# Interface changes in a minibinder against gamma-glutamylcyclotransferase

The target was gamma-glutamylcyclotransferase from Pseudomonadota.

Target sequence: MTRSRYLAYGSNMWPRRIELRLGPCEVVGVASLNGYALRFHKRGGDGSGKCDAFHTASPADSLYGVVYSLTQAQRDLLDDFEGPGYASRDVPVRTRSGMLTAYVYVAKAGHVAAGLQPFSWYKSIVEAGARTHNLPVHYIERIATVRASPDPDTDRDSHHLAMLDKDIIGGAYR

Starting minibinder: DYVDEAREEMAKVFKAMRENGSKEELKKRLEEIIEEFKKKGITKEEYKDFIQLMWMFLIPGNV

Modelled complex:
Amino acid sequence: MTRSRYLAYGSNMWPRRIELRLGPCEVVGVASLNGYALRFHKRGGDGSGKCDAFHTASPADSLYGVVYSLTQAQRDLLDDFEGPGYASRDVPVRTRSGMLTAYVYVAKAGHVAAGLQPFSWYKSIVEAGARTHNLPVHYIERIATVRASPDPDTDRDSHHLAMLDKDIIGGAYR
Amino acid sequence: DYVDEAREEMAKVFKAMRENGSKEELKKRLEEIIEEFKKKGITKEEYKDFIQLMWMFLIPGNV
């Protein structure tokens, strides 16, 4: 059985989200990808900015995330979900146990735009995933400073905000 | 359990409509699936999971 290592750096870092989507996933661990920076400039179909692993080629930049080990079926389904606006790229990532190869989704050039903002619920989910996995505090604080917009779709906004309520989750991820 | 069943049904609809369906039509079909499970009697937690599943199928960029 061929398995793929997947570097999640957006909302898929939150374990409940990826497990709802794909079923149980094996977590390999926290990882960093040098020469990349997190951007929220991938064009969403709803007018918002979505996450991108932006290749800066600067040794001063690192993208943090979580590596999952996926089955082929899980990989195929995830490729379908992320759609044609992303391409996958094999990259070397640093974990506590050393370097390993994982794939990461990168926004295609025709699908990025300047001036986009994430919806506030989307940014909050990315933050929640980062906090859950104890990504570096400085990295989390930088995500927190990203400007976000309220989602004009009030049902979508309220549903996602309600899903982030710790009382609803019952403290399962403390 | 019902969450696994709902995921499988939603995935089938998503794959069938991915290239040729509108987002509005896809959302309506996914909402119909949720309503079918509600008729069977689901918990509040299952309902929240189904709503989250629906939005995850509708919104790429979860990377």
């Amino acid at each position: 059985m061929t398995r793929s290592r997947y570097l999640a750096y957006g909302s898929n870092m939150w374990p409940r989200r990826i497990e709802l989507r794909l079923g149980p996933c094996e977590v390999v661990g926290v990882a960093s990808l040098n020469g990349y920076a997190l951007r929220f400039h991938k064009r969403g179909g709803d007018g918002s900015g979505k996450c991108d692993a932006f290749h800066t080629a600067s040794p001063a930049d690192s993208l943090y995330g979580v590596v999952y080990s996926l089955t082929q079926a899980q990989r195929d389904l995830l490729d379908d979900f992320e759609g044609p606006g992303y391409a996958s790229r094999d990259v070397p990532v640093r974990t506590r146990s050393g370097m390993l190869t994982a794939y990461v989704y990168v926004a295609k050039a025709g699908h990025v735009a300047a001036g986009l903002q994430p919806f506030s619920w989307y940014k909050s989910i990315v933050e929640a995933g980062a906090r859950t996995h104890n990504l570096p505090v400085h990295y989390i604080e930088r995500i927190a400073t990203v400007r976000a917009s309220p989602d004009p779709d009030t049902d979508r906004d309220s549903h996602h905000l309600a899903m982030l309520d710790k009382d609803i989750i019952g403290g399962a991820y403390r | 359990d019902y969450v696994d069943e709902a995921r499988e049904e939603m995935a089938k609809v998503f794959k069938a409509m991915r290239e040729n369906g509108s987002k509005e039509e896809l959302k309506k079909r996914l909402e119909e699936i949720i309503e079918e499970f509600k008729k069977k009697g689901i918990t509040k937690e299952e309902y929240k999971d189904f709503i989250q599943l629906m939005w995850m199928f509708l919104i790429p960029g979860n990377v």

All structures and outcomes described here were predicted by computation, and none was measured in an experiment.

Round 1. The first changes to the binder were K15→E + R18→L, both in helix 1. K15 had only grazed target L77 and D80, while R18 had formed a salt bridge with D80. The modelled interface deteriorated, so the starting design remained the baseline. The variant could not be placed reliably, plausibly because it removed positive charge and added a carboxylate beside an acidic target residue.

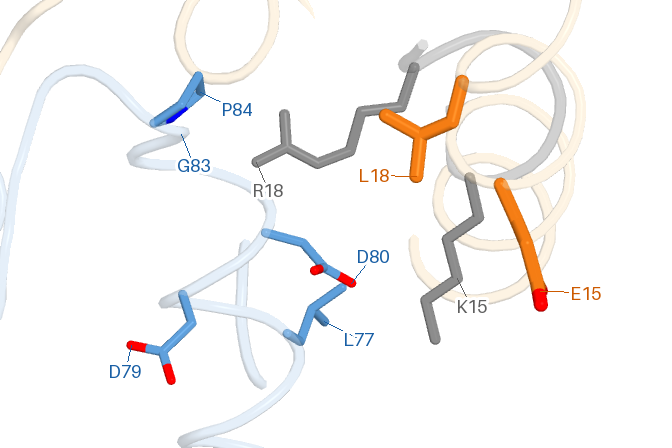
K15→E + R18→L overlaid on the baseline pose near target L77 and D80, with old side chains gray, new ones orange and target residues blue. These views use one predicted model apiece and draw its polar contacts as dashes; some don't hold up in repeat predictions, and the text doesn't count them.

Round 2. R18→S + I59→V altered the arginine paired with target D80 and an isoleucine in the binder's C-terminal loop that had rested against target W121 and R156. This pair was expected to hurt badly and was dropped. No dependable pose emerged. Serine probably could not replace the salt bridge, and valine offered less surface for packing.

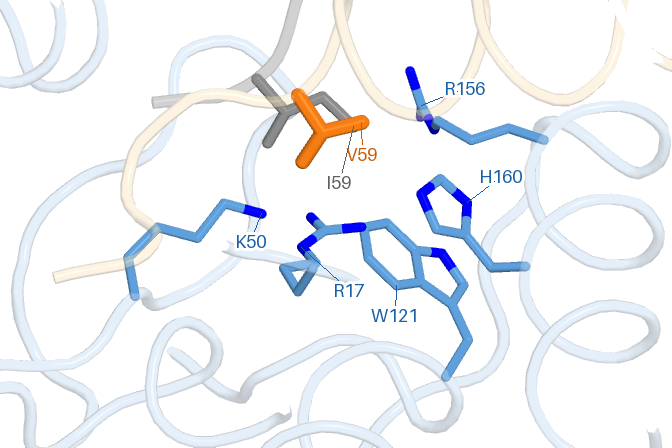
I59→V beside target W121, R156 and H160.

Round 3. In R7→S + D49→G, the helix 1 arginine had hydrogen-bonded to the backbone of target L20, and the helix 3 aspartate had touched L20 while pairing with target R16. The modelled interface deteriorated, and the baseline stood. The binding geometry was uncertain, but serine may have been too short to reach, and glycine may have loosened the helix.

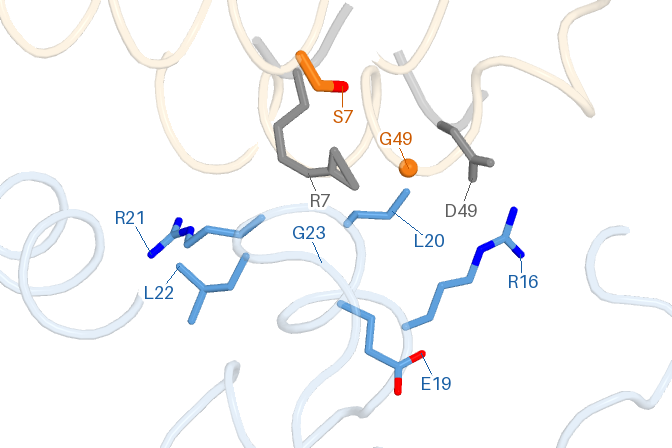
R7→S + D49→G laid onto the baseline pose near target R16, E19 and L20.

Round 4. L53→V + I59→T shortened a helix 3 residue lying against target L20 and the loop residue next to target W121 and R156. A large deterioration followed in the model, and neither change was kept. No trustworthy contacts were available. Reduced hydrophobic packing at either site was a reasonable guess, as was valine's weaker preference for helices.

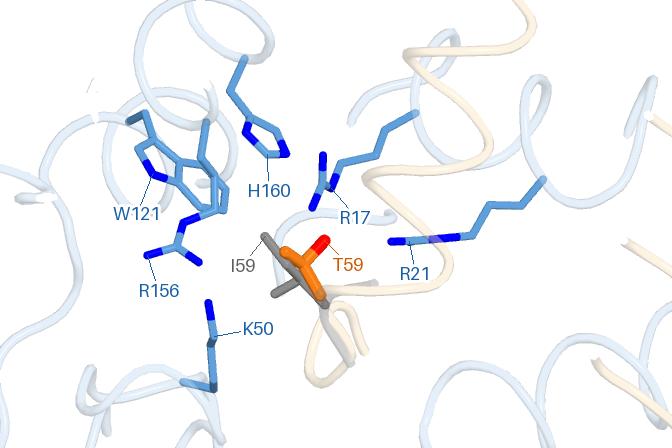
I59→T with target K50, W121 and R156 nearby.

Round 5. R7→A + Q52→K replaced the hydrogen-bond donor to the backbone of target L20 and a helix 3 glutamine that had contacted target L20 and M163. The changes were expected to hurt and were set aside. The model settled on no clear arrangement. Alanine had no side-chain donor, and lysine's charge may have suited the leucine and methionine patch poorly.

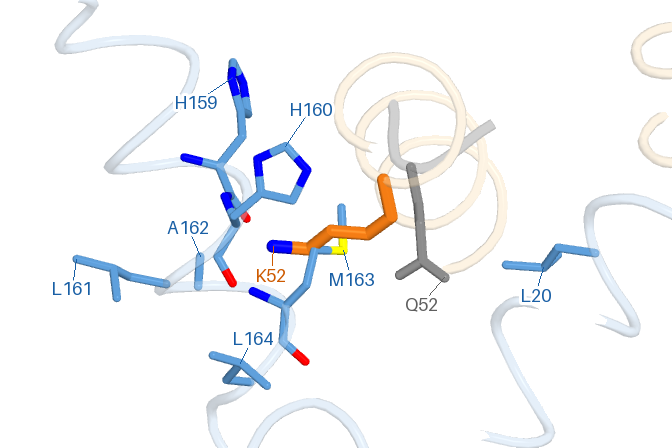
Q52→K superimposed on the baseline pose among target L20, H159, H160 and M163.

Round 6. Next came M56→E + G61→W. M56, in helix 3, had leaned on target R17, L20 and R21, and the backbone of loop residue G61 had hydrogen-bonded to target E82 and Y122. The modelled interface deteriorated sharply, leaving the baseline in place. With no reliable pose, the possible causes included a partly buried glutamate and an indole crowding a loop that needed glycine's flexibility.

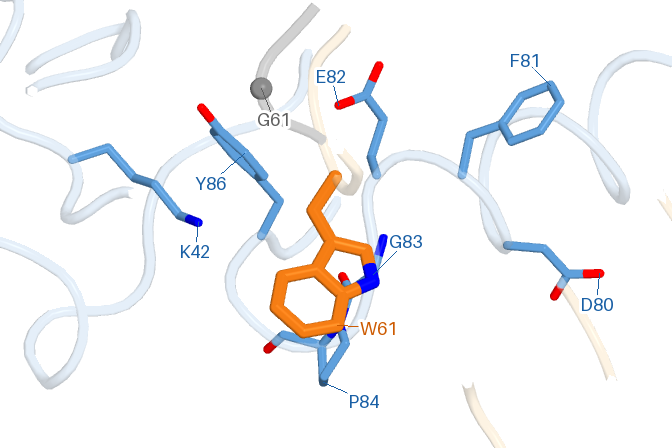
G61→W placed on the baseline pose near target F81, E82 and Y86.

Round 7. R18→N + M56→Y exchanged the partner of target D80 and the methionine beside target R17, L20 and R21. The combination was expected to hurt greatly and was discarded. Its position on the target was unresolved. Asparagine lacked the charge for a salt bridge, and a rigid tyrosine ring may not have fitted where methionine could bend.

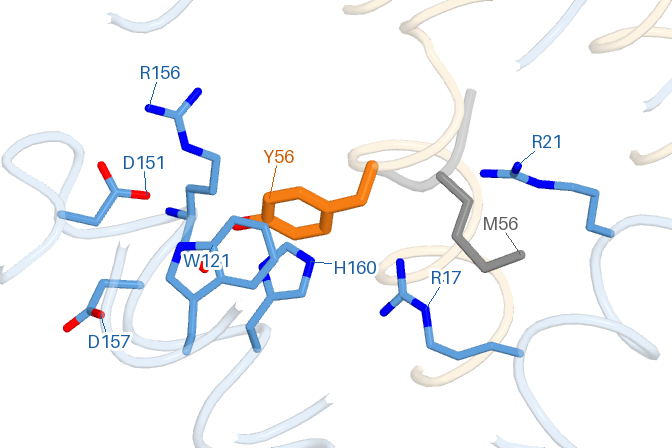
M56→Y overlaid on the baseline pose beside target R17, R21 and W121.

Round 8. D49→L + W55→Y fell within helix 3, where D49 had paired with target R16 and touched L20, and W55 had lain against target R156 and H160. The modelled interface was essentially unchanged, so the baseline stayed. L49 lost the salt bridge but still met L20, Y55 added target H159 to the old contacts, and binder R7 settled against target L20 and L22. Either the salt bridge mattered little or the added packing offset its loss.

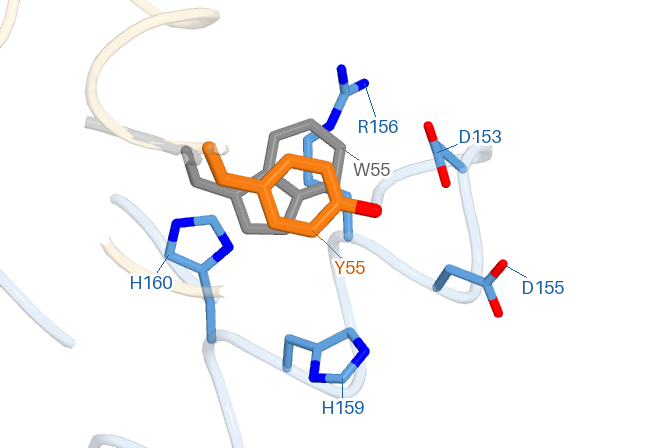
W55→Y next to target R156, H159 and H160.

Round 9. R18→E + W55→D put acids in place of the arginine facing target D80 and the ring covering target R156 and H160. The result was a severe deterioration of the modelled interface, and both were dropped. No convincing pose was found. E18 probably repelled D80, while aspartate, despite the nearby target arginine, could not supply an aromatic ring's broad surface.

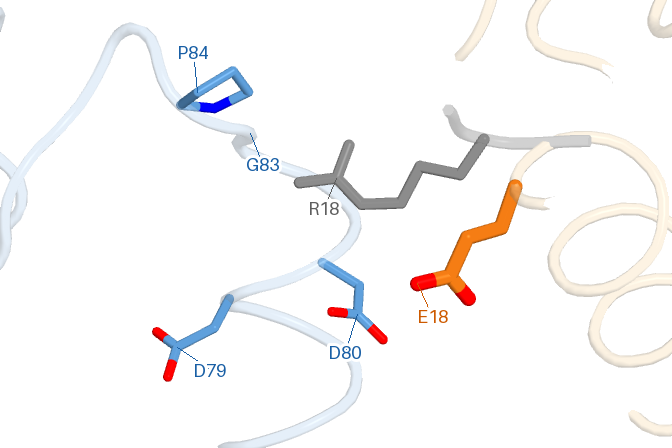
R18→E laid onto the baseline pose near target D79 and D80.

Round 10. R7→N + I59→A trimmed one side chain that had reached the backbone of target L20 and another that had met target W121 and R156. This was expected to hurt, and the baseline held. Placement was uncertain, though lost reach and packing were plausible causes. The setback was smaller than with valine or threonine at position 59, so side-chain size there could not explain everything.

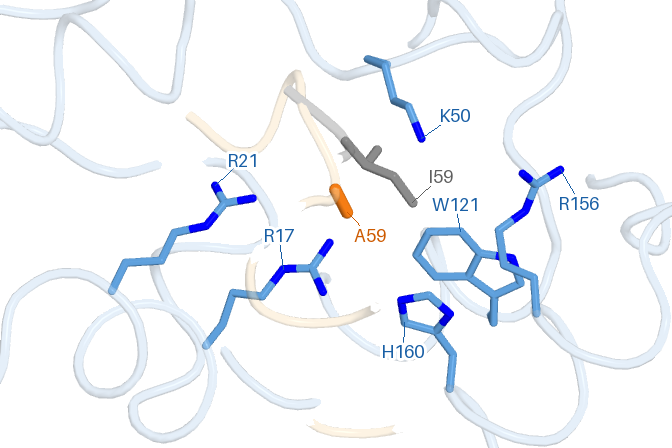
I59→A facing target W121, R156 and H160.

Round 11. F14→Y + L53→F enlarged a helix 1 residue touching target D80 and F81 and the helix 3 leucine touching target L20. The modelled interface deteriorated, and the pair was not carried forward. Without a dependable structure, crowding by the new hydroxyl or the bulkier ring remained only a guess.

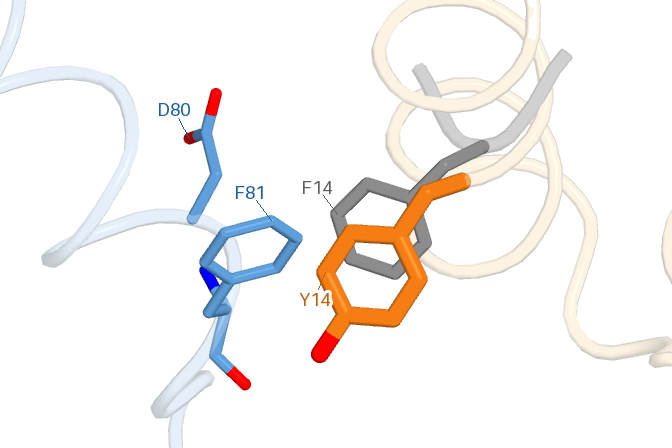
F14→Y superimposed on the baseline pose beside target D80 and F81.

Round 12. K48→N + N62→S involved helix 3 and the loop. K48 had rested on target M163. N62 had hydrogen-bonded through its backbone to target S11, N12 and E82 and through its side chain to S11 and R17, and had also touched R21. The modelled interface improved greatly, and this became the baseline. N48 had no consistent contact, while S62 kept backbone bonds to S11 and E82 and lay against target K50. Binder R7 gained contacts with target L77 and the R21 backbone, and binder M56 reached target F81, which binder F14 no longer touched. The smaller serine may have let the loop and helices seat better, but neither change was tested alone.

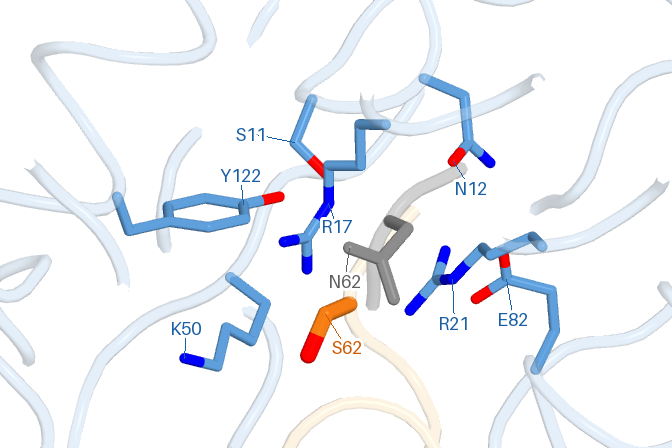
N62→S among target S11, N12, R17, K50 and E82.

Round 13. F57→W + S62→A changed a helix 3 ring resting on target F81 and the serine beside target S11, K50 and E82. The pair was expected to make little difference and was not adopted. W57 spread across target L77, D80 and F81, while binder R7 lost target R21 and L77. A62 retained the backbone bonds and the K50 contact, suggesting that small size mattered more there than the hydroxyl.

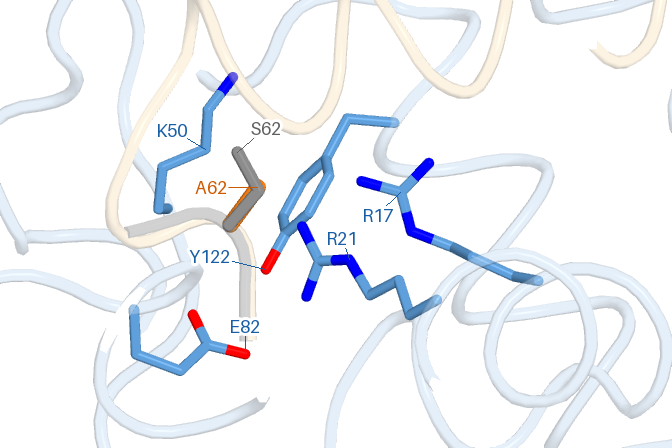
S62→A near target R17, R21, K50 and E82.

Round 14. E45→Q + G61→Q replaced a helix 3 glutamate paired with target K166 and the glycine bonded backbone to backbone with target F81 and E82. In the model the interface deteriorated, so the round 12 baseline remained. Q45 made a hydrogen bond to K166 in place of the salt bridge. Q61 touched target E82 and Y86 without the backbone bonds, and binder R7 lost target R21 and L77. A shifted loop, the lost charge pair or both were probably responsible.

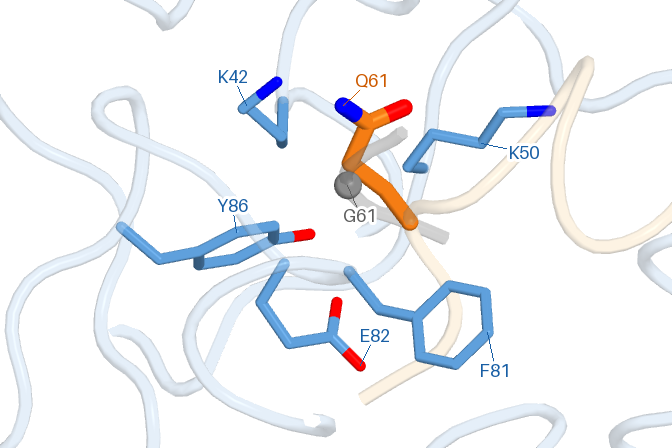
G61→Q beside target F81, E82 and Y86.

Round 15. Q52→L + W55→Y altered adjacent turns of helix 3. Q52 had contacted target L20, H160 and M163 and hydrogen-bonded to the H159 backbone, while W55 had covered target R156 and H160. These changes were expected to help and joined the baseline. L52 nestled among L20, H159, H160 and M163, Y55 added H159 to the old ring's contacts, and binder N48 now hydrogen-bonded to H159. Leucine plausibly suited this partly hydrophobic patch. Tyrosine had given no net gain in round 8, but the partner change and baseline differed there, so leucine could not take sole credit.

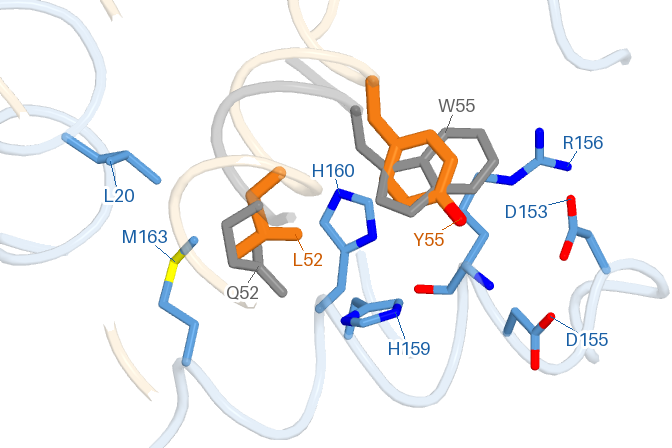
Q52→L + W55→Y against target L20, R156, H159, H160 and M163.

Round 16. N48→H + I51→Q changed helix 3 residues that both touched target H159, with N48 also hydrogen-bonding to its side chain and backbone. The modelled interface deteriorated steeply, and the baseline was retained. Both new residues still met H159, but H48 lacked the bond to its backbone, and binder R7 and F57 lost target L77. A poorer polar fit or the loss of isoleucine's hydrophobic surface may have shifted the binder, although these modest differences did not fully explain so large an effect.

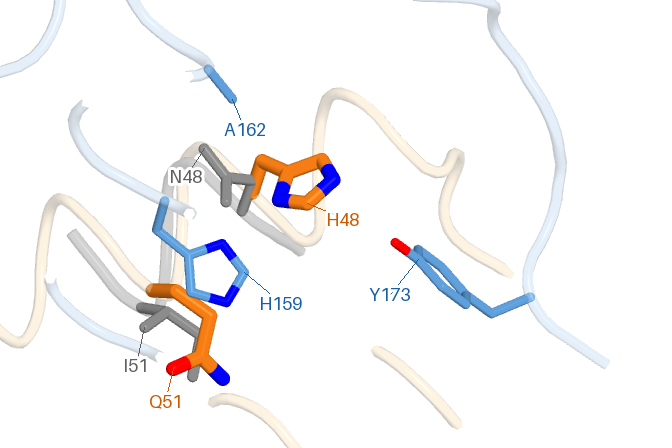
N48→H + I51→Q near target H159, A162 and Y173.

Round 17. I59→Y + V63→A both lay in the loop. In this baseline, I59 had touched target G45, D46 and R156, and the terminal V63 had sat among target Y9, C51, E82, Y86 and Y105. The modelled interface came out about level, and the changes were not kept. Y59 retained G45 and D46, while A63 still met Y9 and Y86 and preserved backbone bonds to target S11 and E82. New bonds from the loop backbone to target K42 and Y122 may have compensated for the reduced packing.

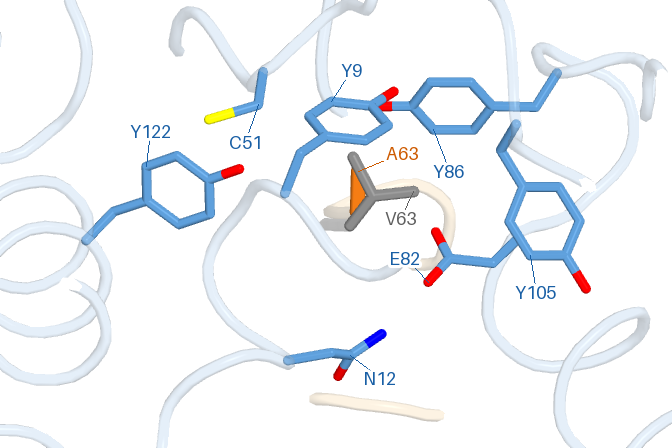
V63→A surrounded by target Y9, C51, E82, Y86 and Y105.

The best design overall came from round 15 and carried K48→N + Q52→L + W55→Y + N62→S. Its modelled interface was greatly improved over the start and was predicted with confidence.

Final sequence: DYVDEAREEMAKVFKAMRENGSKEELKKRLEEIIEEFKKKGITKEEYNDFILLMYMFLIPGSV

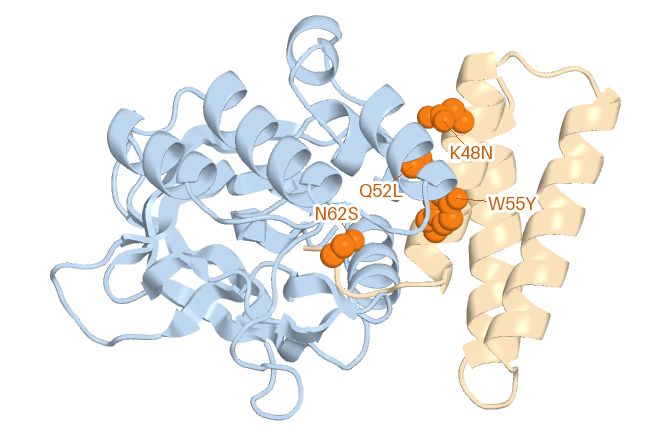
The whole final complex, with the target pale blue, the binder pale orange and the side chains that differ from the start as orange spheres.

For this target, the predictions favored a binder loop whose backbone hydrogen-bonded to target S11, F81 and E82, with glycine at 61 and a small residue at 62. Serine was carried forward there, and alanine was tolerated. Position 59 fared best with a substantial side chain, isoleucine or tyrosine, while 63 accepted valine or alanine.

Along binder helix 3, they favored N48, I51, L52 and Y55 around target H159, combining a short hydrogen-bonding amide with aliphatic and aromatic packing. Binder L53, M56 and an aromatic residue at 57 covered the surface around target L20, L77 and F81. Binder acids at 45 and 49 paired with target R16, although leucine was tolerated at 49. In helix 1, the preferred design kept R7 reaching the backbone of target E19 to R21, with F14, K15 and R18 gathered at target D80.

The predictions argued against removing positive charge near target D80, shortening binder residues 7 or 59, adding bulk at 14 or 61, resizing L53, replacing M56, putting glycine at 49 or charges at 52 or 55, and disturbing the N48 and I51 pair. Every change was tested with a partner, so each of these single-position preferences remains an inference.